The target is a tetratricopeptide repeat-containing protein from Brachyspira.

Target sequence: MATMTNFLFGQHLKESKNKLENLQKELNKCVDEFNNFLNNIDAENYSDFDDFNDRAKAFNEELNKIMSDKKHFIVSFTNIVDNNKEVDIDRLNNLTDYHDYNSKGIYKSANGEYAEAIKYYDEAIKLNPNMADAYYNKAIAKTKLGLLKEAIEEYDKAIELRADYTYAYYNRGLLKSDLGLLEEAIKDFDKALSIDPNLFDAYNNKGLLEDELGFSKEAIKDFNKAIKLNPNYALAYNNRGIAKDNLGLYEEAIKDYNKAIKLNPNYAFAYNNRGNAKDNLGLYEEAIEDFDKAIKLNPDYVDAYNNRGFTKENLGLYEEALKDYKKALELDPSNECARENVKRTKEEHGLK

Starting minibinder sequence: MISRQERVRAKLFNINAEINELAFYLDRLNEKLDKVLKAIEGGGDEEDLVDEIFELFEAMNKVQRIGDEFFAEIEEARRERAIEKENRK

Predicted starting complex, target first:
């Protein structure tokens, strides 16, 4: 009886192992393909992502089928151990059940059913009040529901339960940034980086907040670290360029914008920012070419119209500048800068 | 200051980190399965088998969690892309 039960359990484990080894091979292919995708990313690569999504879905469905065997393992293990040694079967079942509730919550959240996700996370917490992951996931769902202060409280609990929870610090930092708590957000990014120094997004986001606080030199140091960790990070090059612009280092900023554009030729913000730096250097015709490209990529880009208009004024092209300012105001009627530019240009140059 | 475009691109890079983490822990799970199989086939001490089974279940739960988080990130990216395509029509 015990020898037959051990054999059947062993066969079941061998079948699960074979399935997991096949999943490992498929996962390694996905890693290679995703790395290649990331190395060639631009705005159009998002459509190529759909085939990867379908494969990721099929992978996760197979993984969850294999993981559903946990209850079978508990039953088989109970049969082996009942003859030989007392085992805390309730502990094995409880361990399985609160993970399953958490998984159901994740599935609901992935489908945008955030309130339902929270109900499942609460069931997981009821079975294990110390499951940091459930509080973390609940914070994410509450953020999506716009319950931002409640979400911070859930991140606080996840961190209290697991002090080295990198993504809880990182996401709490993002949320604090959205609430205007910039210094607190920087502290959270710093904690995430102390745990995982390879989290290049945290360096980039820290740098953005430092630059917003007027610490452009410190921002550049953090953008340098983000770029060192990911040399293909077009956003970090663009953001370093902005920090250099804020220091009046326009030529150096243009080099960073050039790199961002090389990495992502459809990056309208980088063209607009390069145009502004060129305008500050008196390179007005080149600036207009950059603003033209930004507008071609994004015809609703209010700032690019305003900036092109300003550069056209510097060239004495007042009627063309007014047209650009009017377009910016049409796109965003609440834009006081565009409104004043329209009014000023009409009055100063006798235009209609 | 942190645009939607920047958040989407950062999300794709974070997905790469998650897929690598999943690969690492899937390999650890396969090692734990091998240890349990050897303990069963070798007729080892039952206390060692119990400990290995608990460690196996903890490894399975970790892989399941990371896999579910990876899937959720992928589905969120898919949903955001579908919304963008619809808004461009």
């Amino acid at each position: 009886m015990a020898t037959m039960t051990n054999f059947l359990f062993g066969q079941h484990l061998k079948e699960s192992k074979n399935k997991l080894e096949n999943l490992q091979k498929e996962l390694n292919k996905c890693v290679d393909e995703f790395n290649n995708f990331l190395n060639n990313i631009d705005a159009e690569n998002y459509s190529d992502f759909d085939d990867f999504n379908d494969r990721a879905k099929a992978f996760n469905e197979e993984l969850n089928k294999i993981m559903s065997d946990k209850k079978h393992f508990i039953v088989s293990f109970t049969n082996i151990v009942d003859n030989n040694k007392e085992v805390d079967i309730d502990r094995l079942n409880n361990l399985t059940d609160y993970h399953d509730y958490n998984s159901k919550g994740i599935y609901k959240s992935a489908n945008g059913e955030y309130a339902e996700a929270i109900k499942y996370y609460d069931e997981a917490i009821k079975l294990n009040p110390n499951m940091a992951d459930a509080y973390y996931n609940k914070a994410i769902a509450k953020t999506k529901l716009g319950l931002l202060k409640e979400a911070i409280e859930e991140y606080d609990k996840a961190i209290e339960l697991r002090a080295d929870y990198t993504y809880a610090y990182y996401n709490r930092g993002l949320l604090k940034s959205d609430l205007g708590l910039l210094e607190e957000a920087i502290k959270d990014f710093d904690k995430a980086l102390s745990i995982d120094p390879n989290l290049f997004d945290a360096y980039n986001n820290k740098g953005l907040l430092e630059d917003e606080l007027g610490f452009s030199k410190e921002a550049i140091k953090d953008f340098n670290k983000a770029i060192k960790l990911n040399p293909n990070y077009a956003l970090a090059y663009n953001n370093r360029g902005i920090a250099k612009d804020n220091l009046g280092l326009y030529e150096e900023a243009i080099k960073d914008y050039n790199k961002a554009i090389k990495l992502n030729p459809n990056y309208a913000f980088a063209y607009n920012n390069r145009g502004n730096a060129k305008d500050n250097l008196g390179l007005y015709e080149e600036a207009i070419e950059d603003f033209d490209k930004a507008i071609k990529l994004n015809p609703d880009y209010v700032d690019a119209y305003n900036n092109r208009g300003f550069t056209k004024e510097n060239l004495g092209l007042y009627e063309e500048a007014l047209k650009d300012y009017k377009k910016a105001l049409e796109l965003d009627p609440s834009n006081e800068c565009a409104r004043e530019n329209v009014k000023r240009t009409k009055e100063e140059h006798g235009l209609k | 200051m942190i645009s939607r475009q920047e958040r989407v691109r950062a999300k794709l890079f974070n997905i790469n980190a998650e897929i690598n983490e999943l690969a690492f822990y899937l390999d650890r799970l396969n090692e734990k399965l091998d240890k349990v199989l050897k303990a069963i086939e070798g007729g080892g001490d039952e206390e060692d088998l119990v400990d290995e089974i608990f460690e196996l279940f903890e490894a399975m739960n970790k892989v399941q969690r990371i896999g579910d988080e990876f899937f959720a990130e992928i589905e969120e990216a898919r949903r955001e892309r579908a919304i963008e395509k619809e808004n461009r029509k």

All structures and binding outcomes described here were predicted by computation, and none was measured in an experiment.

In round 1, the binder replacement E76W was predicted to be harmless but no improvement. The glutamate, in helix 2, had formed a salt bridge with target K144, which the tryptophan only grazed. That charge pair therefore seemed dispensable. The starting design remained the reference, the best design so far and the basis for the next replacement.

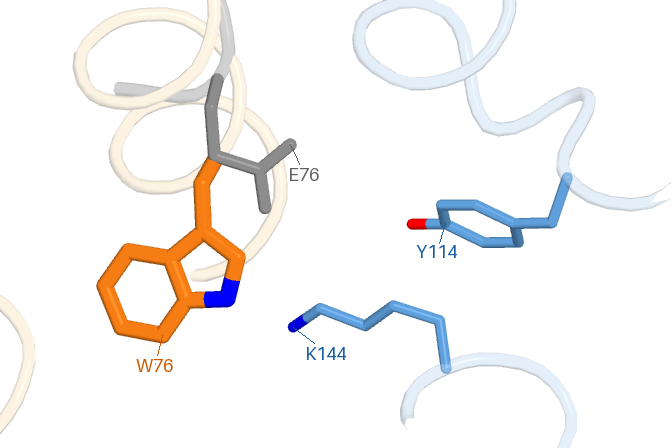
E76W beside target Y114 and K144, with the old side chain in gray, the new one in orange and target residues in blue. Throughout, dashed lines are the polar contacts of just the one model drawn; the discussion ignores those that don't recur across predictions.

Round 2 introduced I53F/I74F, which was computed to be favorable and became the reference. Both sites lie in helix 2. At position 53, phenylalanine kept the isoleucine's contacts with target F9 and F77 and added F73, I74 and L92. At position 74, it retained target F52, N53 and A56 and reached F34. Larger rings can cover more of such aromatic, nonpolar surfaces, but this round could not show which replacement mattered.

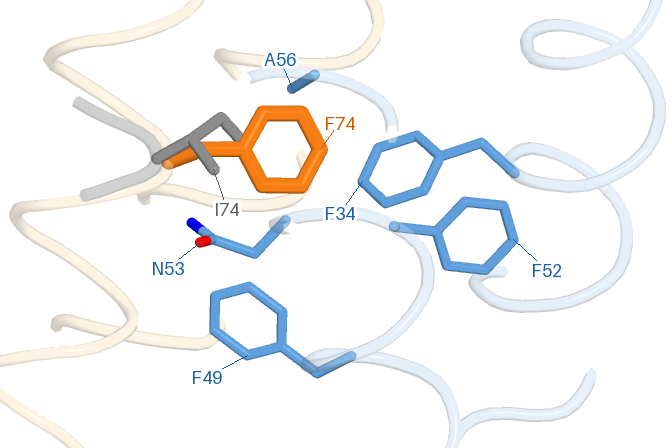
I74F among target F34, F49, F52, N53 and A56.

E84L, in round 3, was expected neither to help nor to hurt, and was not kept. The helix 2 glutamate had no steady partner, and leucine merely brushed target Y46, probably burying too little surface to matter.

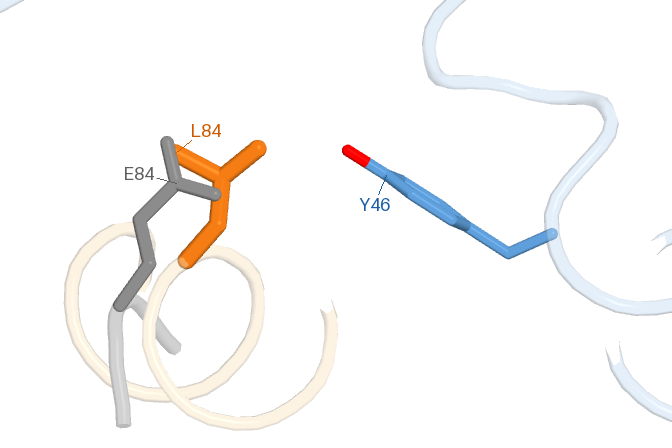
E84L near target Y46.

For F13V in round 4, the computed effect was neutral, and the reference stood. The helix 1 phenylalanine had rested against target L38, whereas valine met target F200 and D201. One set of contacts may have compensated for the other.

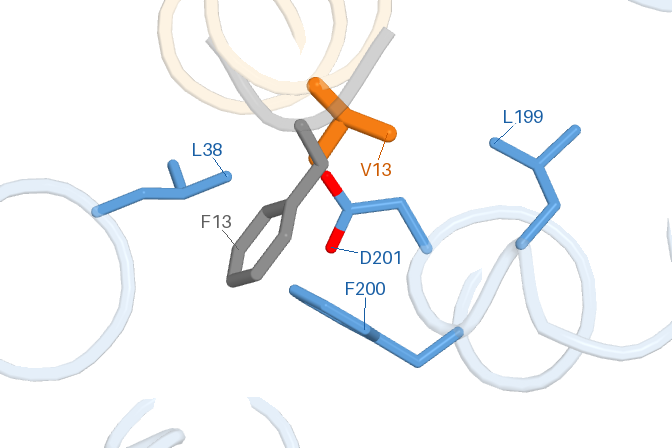
F13V with target L38, L199, F200 and D201, the old binder superimposed on the new pose.

Round 5 tested I40V/F74A, which was predicted to destabilize the complex and was dropped. In helix 1, valine preserved the isoleucine's contacts with target N6 and F9. Alanine at 74 gave up the ring's packing against target F34, F52, N53 and A56, leaving a backbone hydrogen bond to N53. Other binder residues gained contact with target F52, but hydrogen bonds to target Q24 and D100 disappeared. Removal of the ring was the likelier cause, although it was not tested alone.

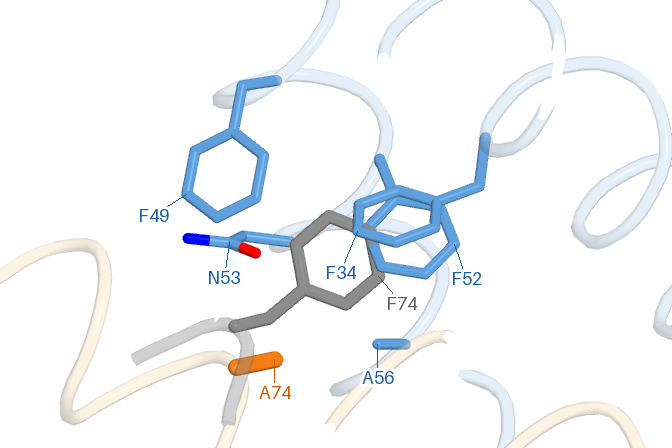
F74A among target F34, F49, F52, N53 and A56.

In round 6, L33I was predicted to be harmless, with no gain to carry forward. The helix 1 leucine had touched target L13 and K17, while isoleucine, which branches closer to the backbone, reached only K17. Reshaping this side chain without enlarging it apparently mattered little.

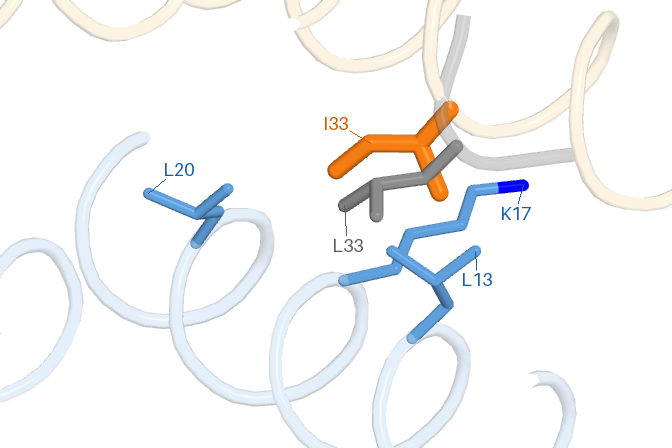
L33I beside target L13, K17 and L20.

R9K followed in round 7 and was computed to be neutral, leaving the reference unchanged. The arginine, early in helix 1, had skimmed target I41 and Y46, and lysine lay against target D42 instead. Both are flexible and positively charged, which may explain why either suited this target loop.

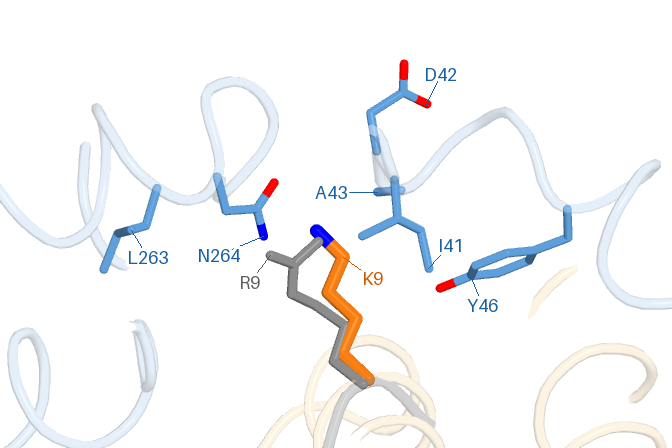
R9K near target I41, D42, A43, Y46, L263 and N264.

The round 8 replacement, R78L, was expected to hurt and was discarded. The helix 2 arginine had lain against target N53, while leucine contacted target F49. With the acidic target residues D50 and D54 nearby, a long, positive side chain may fit better than a nonpolar one. Binder L12 also lost contact with target F34, so the cost may not have been purely local.

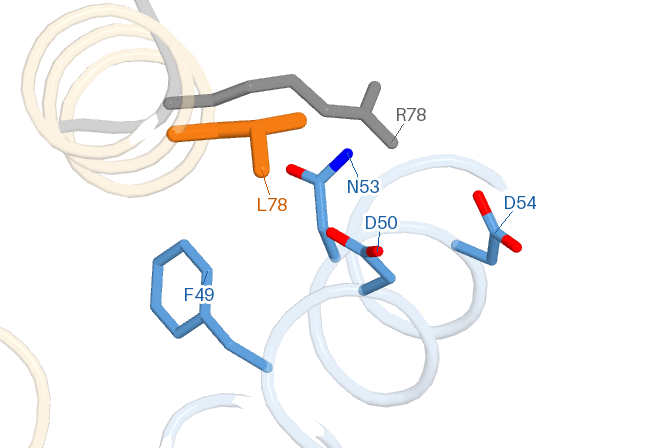
R78L with target F49, D50, N53 and D54.

Round 9 combined L29I/F71Y, a pair computed to be unfavorable and not retained. Position 29 in helix 1 still touched target L20, and position 71 in helix 2 still met target K57, N60 and Y107. Elsewhere, binder L12 parted from target F34, and binder E46 lost a hydrogen bond to the backbone of target D82. The contacts at the replaced sites did not explain the result.

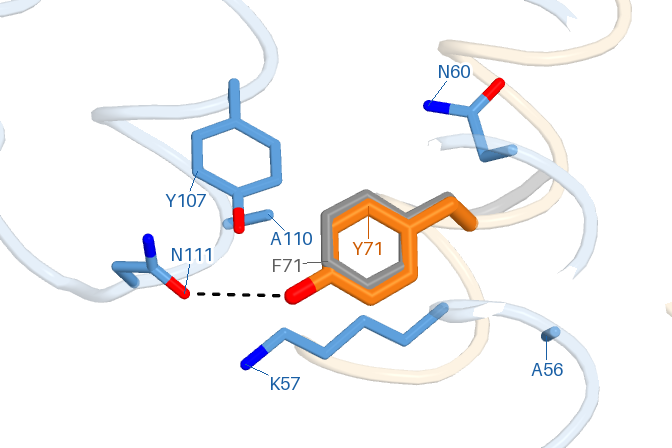
F71Y among target A56, K57, N60, Y107, A110 and N111.

In round 10, F53V was predicted to stabilize the complex, giving a new reference. The ring had contacted target F9, F73, I74, F77 and L92, of which valine kept only F77, while nearby binder V50 gained target D88. A longer list of contacts need not mean a better fit: the smaller residue may have let helix 2 settle more comfortably. The result also suggested that I74F had supplied the benefit in round 2.

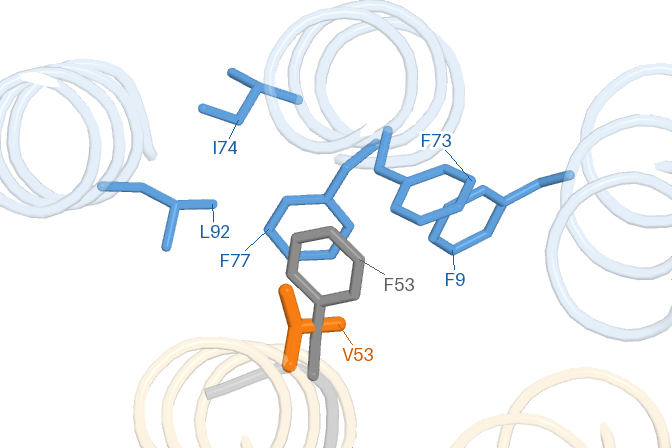
F53V among target F9, F73, I74, F77 and L92.

N16W/F54K, in round 11, was predicted to be very harmful and was rejected. In helix 1, tryptophan stayed against target F34 and L38 but lost the asparagine's hydrogen bond to target N35. In helix 2, the phenylalanine had nestled against target D88, R91 and L92, whereas lysine scarcely reached L92. The missing hydrogen bond, the loss of aromatic packing, or both could account for the large setback.

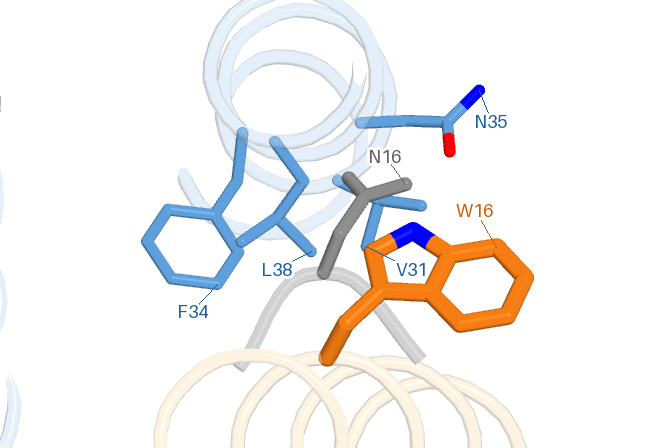
N16W beside target V31, F34, N35 and L38.

Round 12 brought L33F, which was expected to help and was carried forward. Phenylalanine kept the leucine's contacts with target L13 and K17 and extended to target S16, L20 and F73. Since isoleucine had made no difference here, the gain probably came from a broader side chain filling space that neither aliphatic residue could reach.

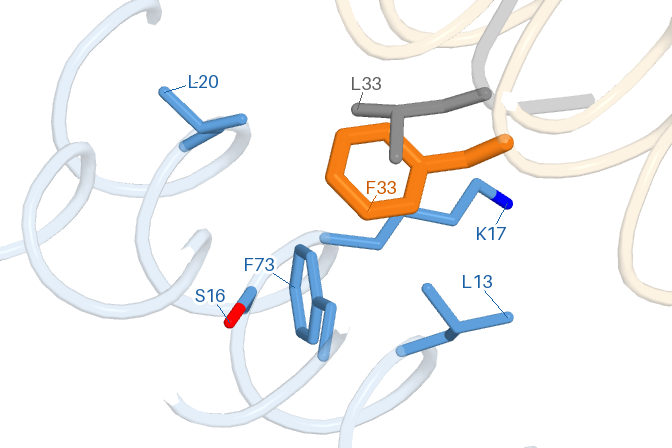
L33F among target L13, S16, K17, L20 and F73.

With F13Y/F71Y in round 13, the predicted stability of the complex was essentially unchanged, and the reference stayed. Tyrosine at 13 touched target L38 as before. Tyrosine at 71 retained target K57, N60, Y107 and A110, added A56 and formed a hydrogen bond to N111. Such a bond may only repay the cost of taking a hydroxyl group out of water. This outcome cast some suspicion on L29I in round 9, though the accompanying replacements and references differed.

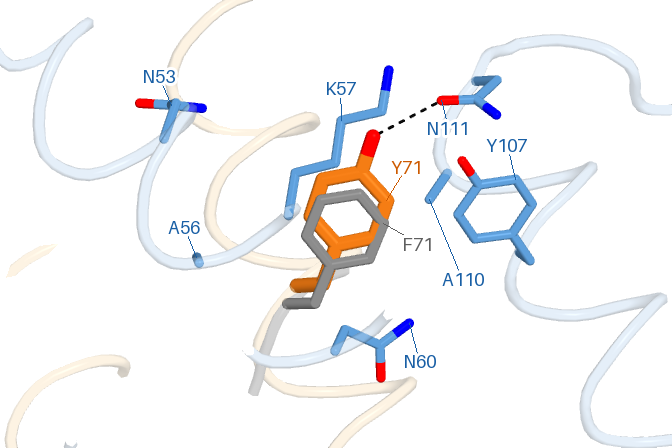
F71Y with target N53, A56, K57, N60, Y107, A110 and N111.

In round 14, A10Q/I15V was computed to be neutral and was not adopted. Both sites lie in helix 1. Position 10 traded glancing contact with target F200 and D201 for equally light contact with D201 and Y233, and valine at 15 still reached target F34. Neither appeared to alter the packing enough to matter.

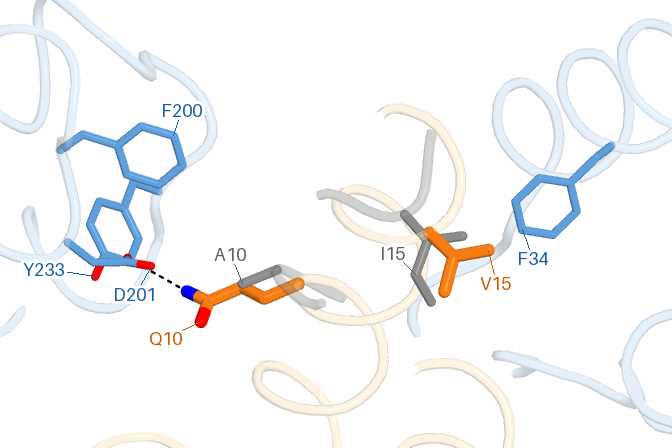
A10Q/I15V with target F34, F200, D201 and Y233.

The best design overall was the reference from round 12, which differed from the start by L33F/I53V/I74F. It was predicted to bind far better than the starting design, and its interface was modelled with confidence.

Final sequence: MISRQERVRAKLFNINAEINELAFYLDRLNEKFDKVLKAIEGGGDEEDLVDEVFELFEAMNKVQRIGDEFFAEFEEARRERAIEKENRK

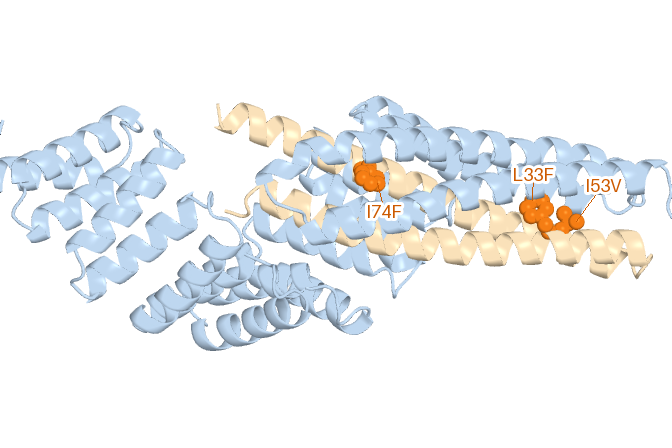
The whole final complex, with the target in pale blue, the binder in pale orange and side chains that differ from the start as orange spheres.

For this target, the predictions favor two binder helices with a long nonpolar face whose side chains are sized to each site. Phenylalanine suits binder position 33, against target L13, L20 and F73, and probably position 74, against target F34, F49 and F52. At position 53, facing target F77, valine is preferred to phenylalanine. The predictions also favor arginine over leucine at 78, where the final model showed a salt bridge to target D54. Binder N16, hydrogen bonded to target N35, and binder F54, against target R91 and L92, appear worth keeping, although they were only replaced together.

The changes to avoid are R78L, the pairs I40V/F74A and L29I/F71Y, and above all N16W/F54K. Binder positions 9, 10, 13, 15, 76 and 84 tolerated the replacements tried but offered no predicted gain.